The target is a globin from Pseudomonadota.

Target sequence: MSRDSLRALVHAFYADVRRDAALAPVFDAAIGAHWETHLERMVEFWCTMMLDTRSFSGSVFGTHMQLKGVEPVHFERWMSLWYRHTAAGFEATDRKQLREKAEMIGRSLFLGFFSTPAKFIADDDGRVVVERC

Starting antibody Fv, with the heavy (HC) and light (LC) chains each numbered sequentially: VH: QVQLVQSEAEVKKPGSSVKVSCKASGGDNRYTLISWVRQAPGQGLEWMGGIATFNGRTNYAQKFQGRVTITADKSTSTAYMELSSLRSEDTAVYYCARSDLNGDYAPFLYFEYWGQGTLVTVSS VL: DIQMTQSPSSLSASVGDRVTITCRASQSVNLYLNWYQQKPGKAPKLLIYAASNLQSGVPSRFSGSGSGTDFTLTISSLQPEDFATYYCQQLWSSPFTFGQGTKVEIK

The predicted pose of the binder on its target:
Amino acid sequence: MSRDSLRALVHAFYADVRRDAALAPVFDAAIGAHWETHLERMVEFWCTMMLDTRSFSGSVFGTHMQLKGVEPVHFERWMSLWYRHTAAGFEATDRKQLREKAEMIGRSLFLGFFSTPAKFIADDDGRVVVERC
Amino acid sequence: QVQLVQSEAEVKKPGSSVKVSCKASGGDNRYTLISWVRQAPGQGLEWMGGIATFNGRTNYAQKFQGRVTITADKSTSTAYMELSSLRSEDTAVYYCARSDLNGDYAPFLYFEYWGQGTLVTVSS
Amino acid sequence: DIQMTQSPSSLSASVGDRVTITCRASQSVNLYLNWYQQKPGKAPKLLIYAASNLQSGVPSRFSGSGSGTDFTLTISSLQPEDFATYYCQQLWSSPFTFGQGTKVEIK
């Protein structure tokens, strides 16, 4: 796993987020014309999480709590896309870590929006559903 | 340095209500969860519920649903727990505990800061 | 509700002893397990979060391990100030239940 592979993941993943009918409005309203800067911040975030580059700072939780119109379905669609984009191109250990860290972040954000933690359950088709827990 | 200061001990009659306050000071409190945990004399710890102070949303243990109300006043940095229809088995020390959700990464939920506790005695 | 069972409920030990306390969850709580120390008349104090992370200011003789359903708190060399009651707590699923506690007493 490298910065280049994480950059490729982040760019491909967010390209699909921007085309998703439910996710696009939420992200576009928050990011506007600053998508290139946002993508570079996300690359450094994932490098920090996966490679310990210590190249990201900022409040992930606080930034997300400012999003408007967030519903449980947004977590399901976001996580389903993350599962799709992590399905290939990574060793099994790295794929597991990428998914576990995304779910850990997602459950903390879900707790902030909805006052309960969340559990993410992938079905046989690779779709992820959210259960309140 | 974060401090949680709770209201004074109270003695209550069965069937009445109690409202315990928890005033927070210090630290970055923008994204804070306040939980209420009680401990009956000689017994263990029991989570009752909590409130996200930044949006006012609550989560209650099912055991207390319908009897407990947790609120927060951001202007005074004070959380409140009200327990109604008191019974003798509600005699306990009531703690508030604070979790900060302001992390750079994926914050873990843990009760880092605790109030001093408020003894509520329910006796006839 | 996830039930948390600590073992033993109490123990007697001498200064310098290695002490091990276990916590078993009725279902998986992943790594979302915390350990607290409580002395009489005082609020609980966080020792370990997320199963194995030592809270700032906690002596290195404390350590935590485990995942899923089985967790362990270890005190490598018991000190006089460690005589207290210890609680585990899961934060995987609401309600965030505690174990019943383990009282560590001087022998």

All structures and changes in binding described here are predictions, not measurements.

The first design, LC W92Q/F96M, is disfavored by the calculation. LC Q92 keeps the backbone hydrogen bond to target R107 but loses the tryptophan's packing against R107 and K119. LC M96 still meets target P117, while LC S93 loses its hydrogen bond to target C133. Lost aromatic surface is a plausible cause, though neither mutation can be blamed alone. The starting design stays.

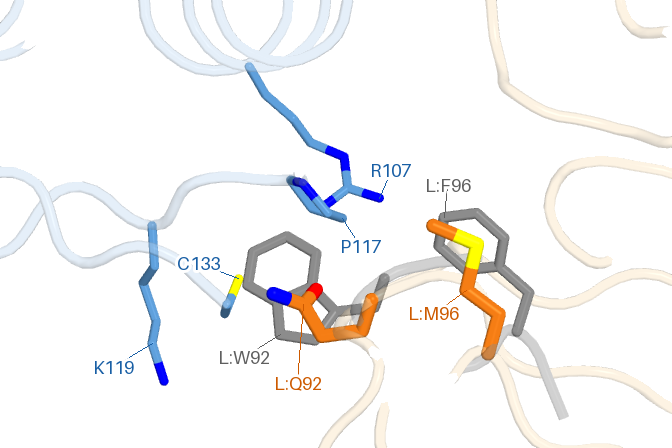
LC W92Q/F96M near target R107, P117, K119 and C133, with old side chains gray, new ones orange and target residues blue. Dashes in these pictures mark polar contacts in a single prediction; some don't hold up in repeat predictions, and the text doesn't count them.

With HC P107F, predicted binding is stronger. The proline in CDR-H3 touches only target S108, whereas phenylalanine also reaches F45, V60, M104 and I105, apparently filling a hydrophobic space between helices. Nearby, HC N102 gains a hydrogen bond to target S59, and HC Y105 to the backbone of target F56. This becomes the best design so far.

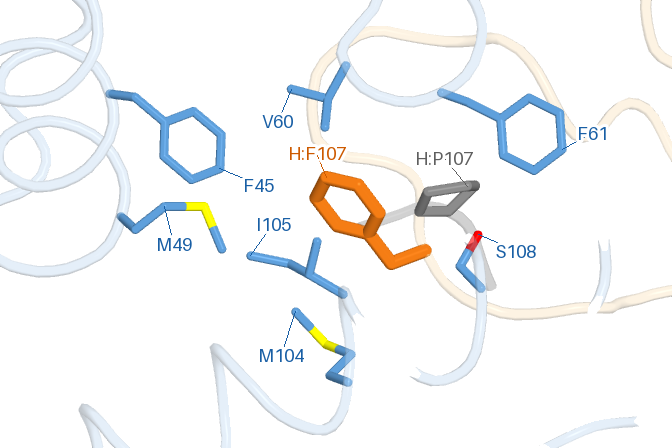
HC P107F among target F45, M49, V60, M104, I105 and S108.

Adding LC S93V leaves predicted binding about the same. Valine still rests against target C133 but cannot make the serine's hydrogen bond to its backbone, and HC F107 picks up target M49. That bond seems dispensable, but the mutation is not kept.

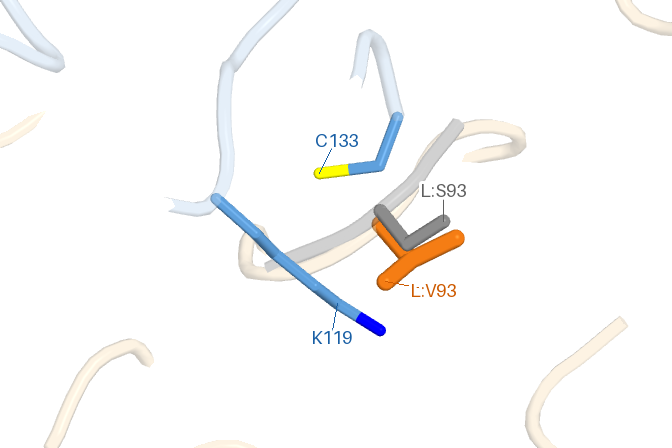
LC S93V beside target K119 and C133.

HC A52V/N102D comes next, and the modelled interface improves. In CDR-H2, valine reaches target G112 and S115, where alanine has no lasting contact. In CDR-H3, aspartate keeps the hydrogen bond to target S59 and adds contact with F61. HC F107 gains target M49, while HC D104 leaves target G58. Closer packing may explain the gain, though this comparison cannot divide the credit. Both mutations are carried forward.

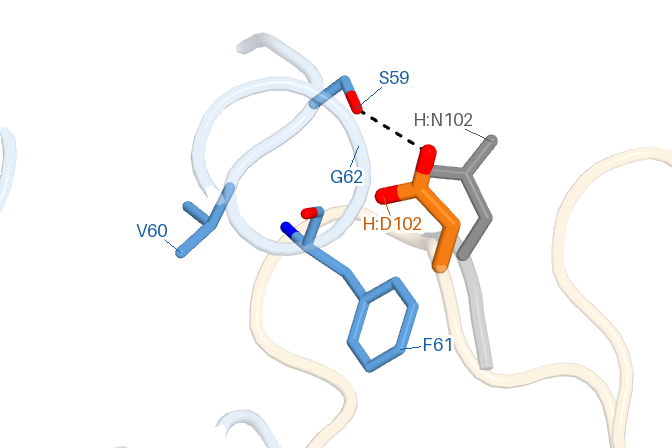
HC N102D with target S59, V60, F61 and G62.

The calculation is indifferent to LC S94T. Threonine repeats serine's hydrogen bonding to the backbone of target C133, and its extra methyl group finds no new partner. HC Y105 loses its packing against target F56 without evident cost. Serine stays.

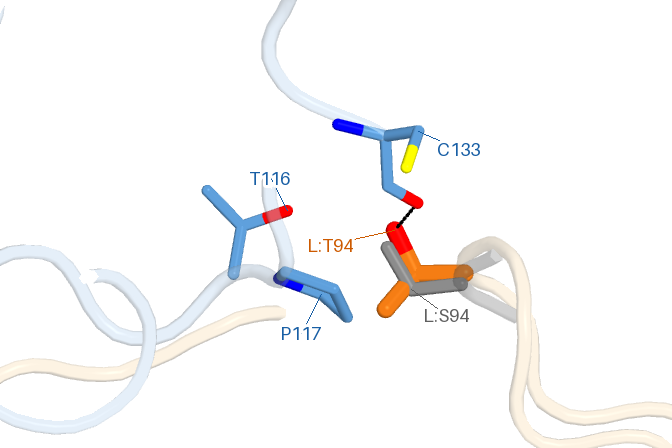
LC S94T near target T116, P117 and C133.

For HC F54V/N55R, predicted binding hardly moves. Valine, like the larger phenylalanine, contacts target M65. Arginine trades the asparagine's hydrogen bond to the backbone of target G112 for bonds to the backbones of M65 and L67, and lies against F113. HC V52 also gains target L111, and HC D102 bonds to the backbone of target G62. These new contacts bring no net benefit, and the pair is set aside.

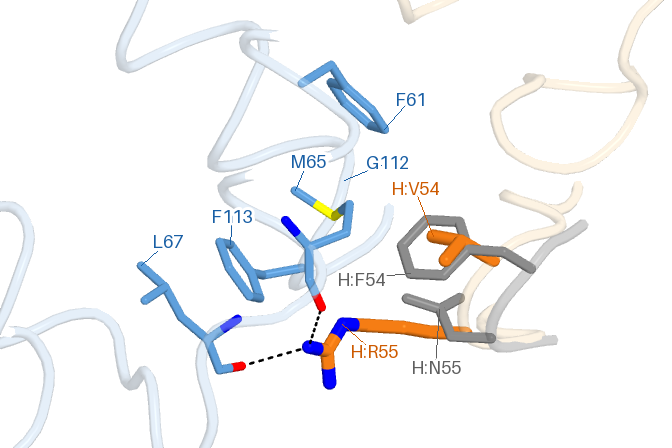
HC F54V/N55R with target F61, M65, L67, G112 and F113.

HC R57K/D104G is neither favored nor disfavored. Arginine hydrogen-bonds to the backbone of target F113 and leans on F114, while lysine only grazes F113 and S115. HC position 104 has no stable partner before or after. Gains by HC L101 at target L111 and HC D102 at target G62 accompany the loss, and the best design so far stands.

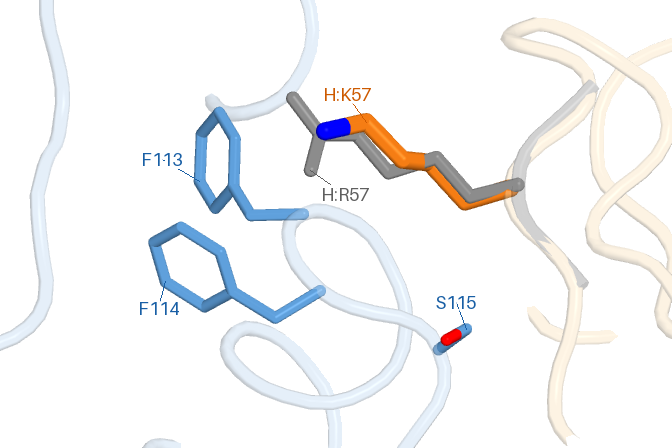
HC R57K beside target F113, F114 and S115.

With HC Y31R/R57Y, the modelled interface deteriorates sharply. In CDR-H1, tyrosine covers target F61, G62 and M65 and hydrogen-bonds to Q66; arginine retains only F61 and G62. HC Y57 lies against target F113 and F114 but lacks the hydrogen bond to the F113 backbone. HC Y105 stops packing against target F56, and HC L101 replaces HC L109 at target L111. A charge on the largely nonpolar patch around target F61 may be costly, although the bulky ring at HC 57 could also contribute. Both mutations are dropped.

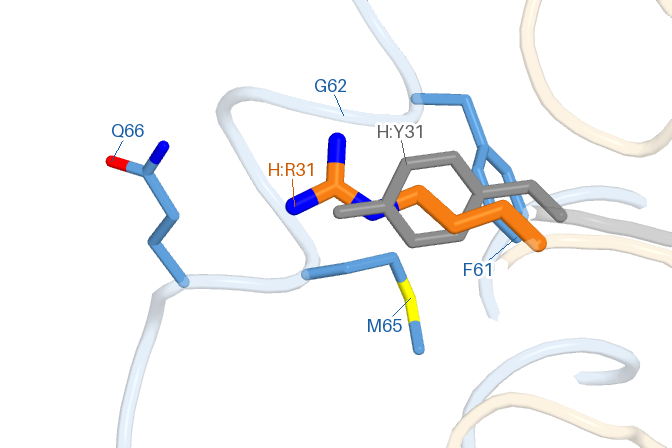
HC Y31R facing target F61, G62, M65 and Q66.

HC D102N/D104Y makes little difference to predicted binding. Asparagine keeps the hydrogen bond to target S59 and exchanges contact with F61 for a bond to the G62 backbone. The tyrosine only skims target T48 and G58, so its ring probably buries little surface. HC Y105 and HC F107 lose packing against target F56 and F45, respectively. Neither mutation is retained.

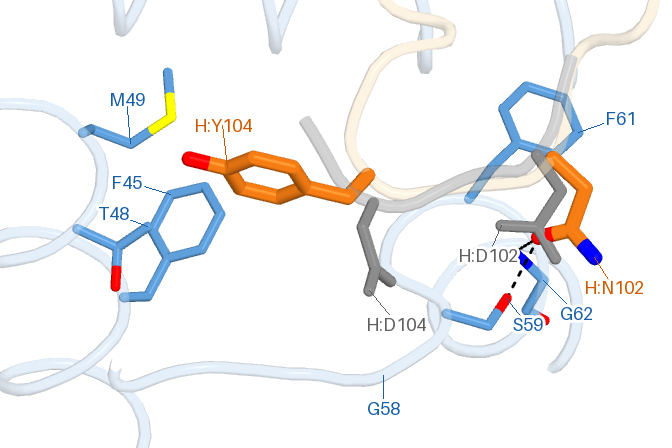
HC D102N/D104Y near target T48, G58, S59, F61 and G62.

On its own, HC N55R is neutral in the calculation. Arginine preserves the hydrogen bond to the backbone of target G112, adds another to that of M65, and contacts F113. Meanwhile, packing is lost between HC Y105 and target F56, and between LC W92 and target K119. Those losses, or the cost of ordering a flexible side chain, may cancel the gains. Asparagine remains.

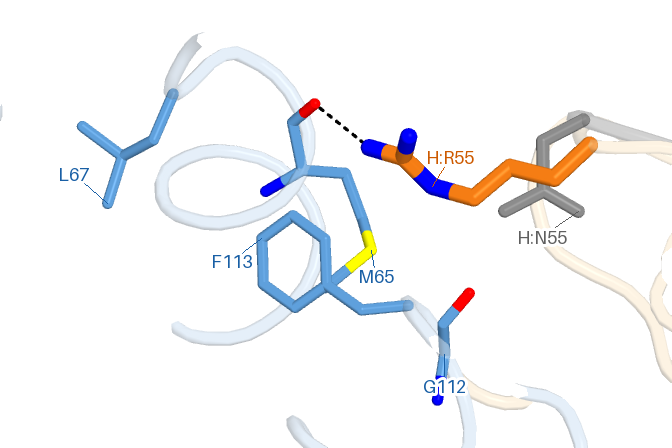
HC N55R among target M65, L67, G112 and F113.

After HC F54I/T58I, predicted binding is much as before. HC I54 makes only glancing contact with target M65, and HC I58 keeps the bond to target S115, which uses the antibody's backbone. HC Y31 loses its bond to target Q66 and HC R57 lets go of target F113 and F114, while HC D102 gains a bond to target G62. The contacts do not explain why these losses cost so little. The pair is not adopted.

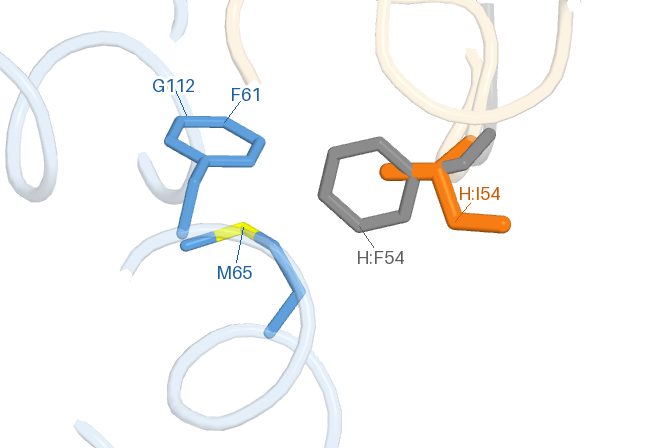
HC F54I with target F61, M65 and G112.

HC R57K alone leaves the modelled interface about as good. The arginine's hold on target F113 and F114 again gives way to fleeting contact, now with nothing gained elsewhere. Its hydrogen bond therefore appears to contribute little, though arginine stays in the best design so far.

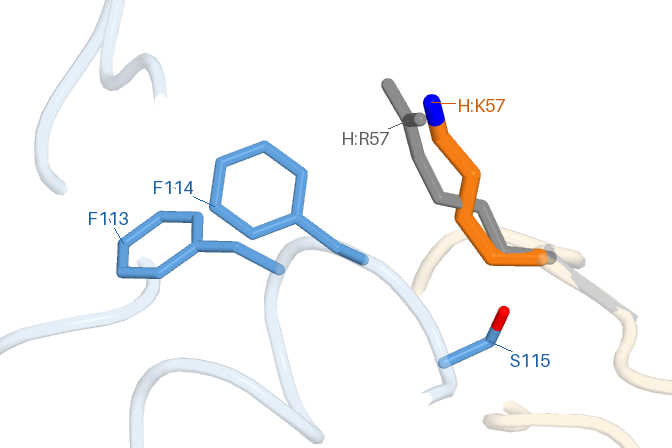
HC R57K near target F113, F114 and S115.

HC Y105L produces no clear shift in predicted binding. Tyrosine contacts target T48 and F56 and hydrogen-bonds to the F56 backbone; leucine sits against F45, M49 and F56. HC D102 also gains a bond to target G62. Aliphatic packing seems a fair exchange in this hydrophobic region, and tyrosine is kept.

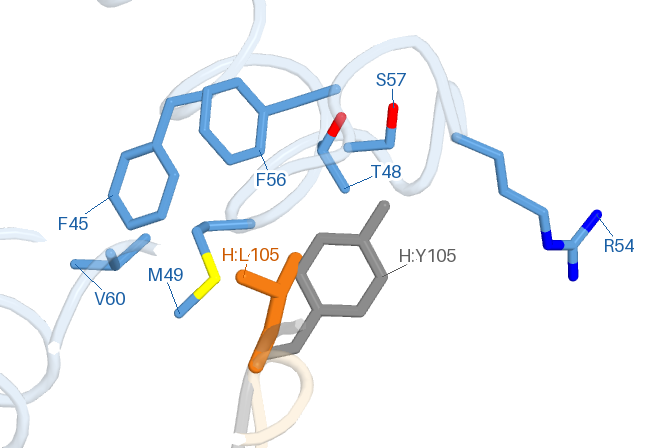
HC Y105L among target F45, T48, M49 and F56.

The reversion HC D102N comes out level in the calculation. Asparagine keeps the aspartate's contacts with target S59 and F61 and adds a hydrogen bond to the G62 backbone. The negative charge thus seems unnecessary, which points to HC A52V as the likelier source of the earlier paired gain. Aspartate stays in place.

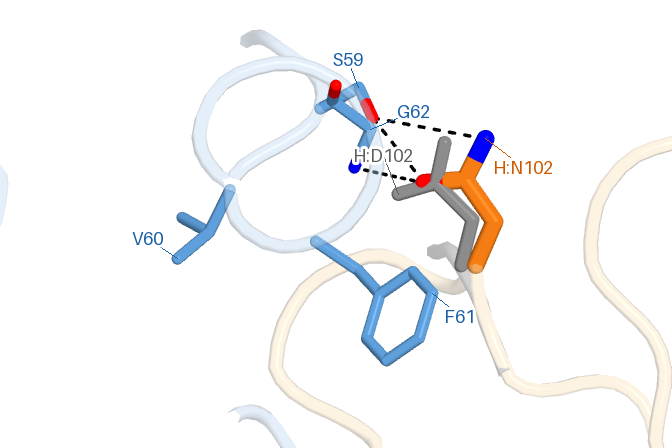
HC D102N beside target S59, V60, F61 and G62.

With HC N55Q/F108I, predicted binding holds steady. Glutamine loses the asparagine's bond to target G112 and merely brushes G112 and F113. Isoleucine takes over the phenylalanine's contact with target M104, suggesting that a ring is not essential there, while HC F107 loses target M49. Neither mutation goes forward.

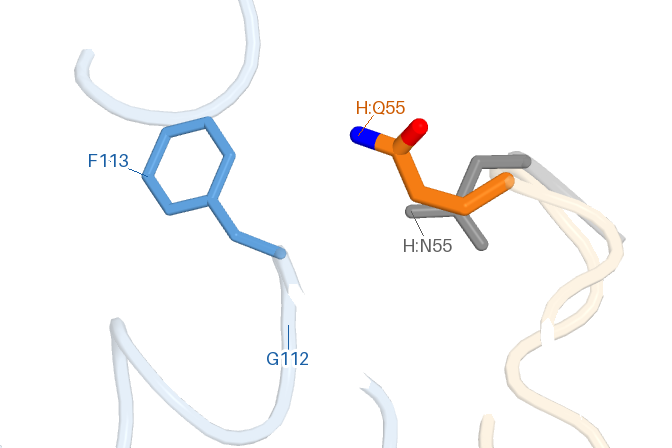
HC N55Q next to target G112 and F113.

HC D104F neither strengthens nor weakens predicted binding appreciably. Phenylalanine reaches target T48 and M49, where aspartate has no regular partner. However, HC Y105 and HC F107 lose packing against target F56 and F45, and HC Y31 loses its bond to target Q66. Neighboring rings may be competing for the same surface. The mutation is left out.

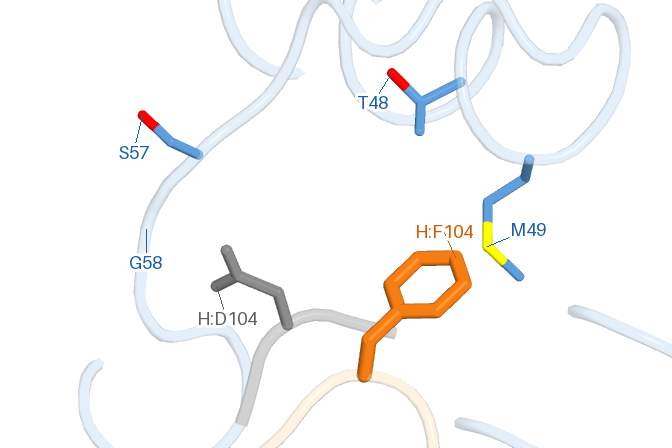
HC D104F with target T48, M49, S57 and G58.

For HC T58H, the calculation shows no preference. Histidine keeps the threonine's backbone hydrogen bond to target S115, as expected of a bond that needs no particular side chain. HC F107 loses target M49, and threonine is retained.

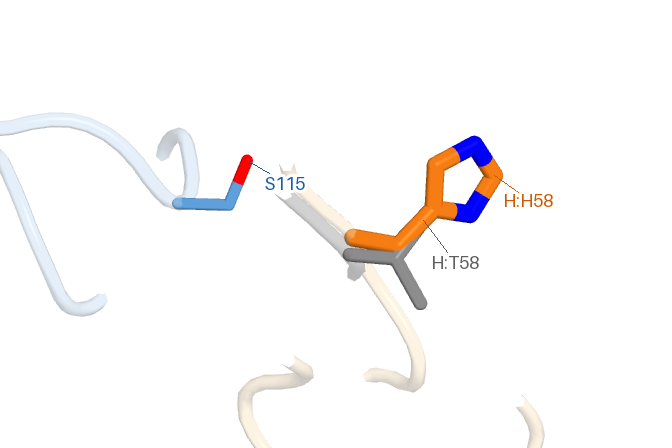
HC T58H beside target S115.

The best design overall carries HC A52V/N102D/P107F and an unchanged LC. Its predicted binding is far stronger than that of the starting design, and its interface is modelled with confidence.

Final sequence: VH: QVQLVQSEAEVKKPGSSVKVSCKASGGDNRYTLISWVRQAPGQGLEWMGGIVTFNGRTNYAQKFQGRVTITADKSTSTAYMELSSLRSEDTAVYYCARSDLDGDYAFFLYFEYWGQGTLVTVSS VL: DIQMTQSPSSLSASVGDRVTITCRASQSVNLYLNWYQQKPGKAPKLLIYAASNLQSGVPSRFSGSGSGTDFTLTISSLQPEDFATYYCQQLWSSPFTFGQGTKVEIK

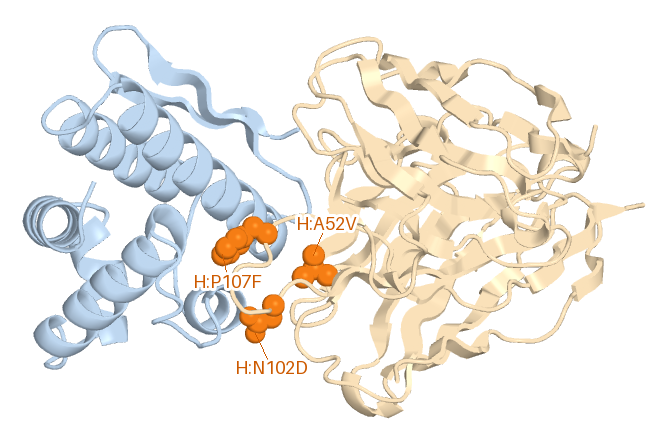
The final complex, with the target pale blue, the antibody pale orange and side chains that differ from the start as orange spheres.

Against this globin, the predictions favor hydrophobic side chains that reach unfilled surface. The clearest case is phenylalanine at HC 107, against target F45, M49, V60, M104, I105 and S108. Valine at HC 52, against target G112 and S115, probably helps too. Keeping HC Y31 on the patch around target F61 and M65 is also favored, as is keeping LC W92 and LC F96 by target R107, K119 and P117, although that evidence comes from paired mutations.

Other positions are more permissive. HC 102 accepts aspartate or asparagine as a partner for target S59, HC 105 accepts leucine, and HC 108 appears to accept isoleucine. Changes at HC 54, 55, 58 and 104 and at LC 93 and 94 bring no clear predicted gain, even when they add hydrogen bonds or bulk. The combinations to avoid are LC W92Q/F96M and especially HC Y31R/R57Y, each of which replaces a well-packed aromatic residue with a polar or charged one.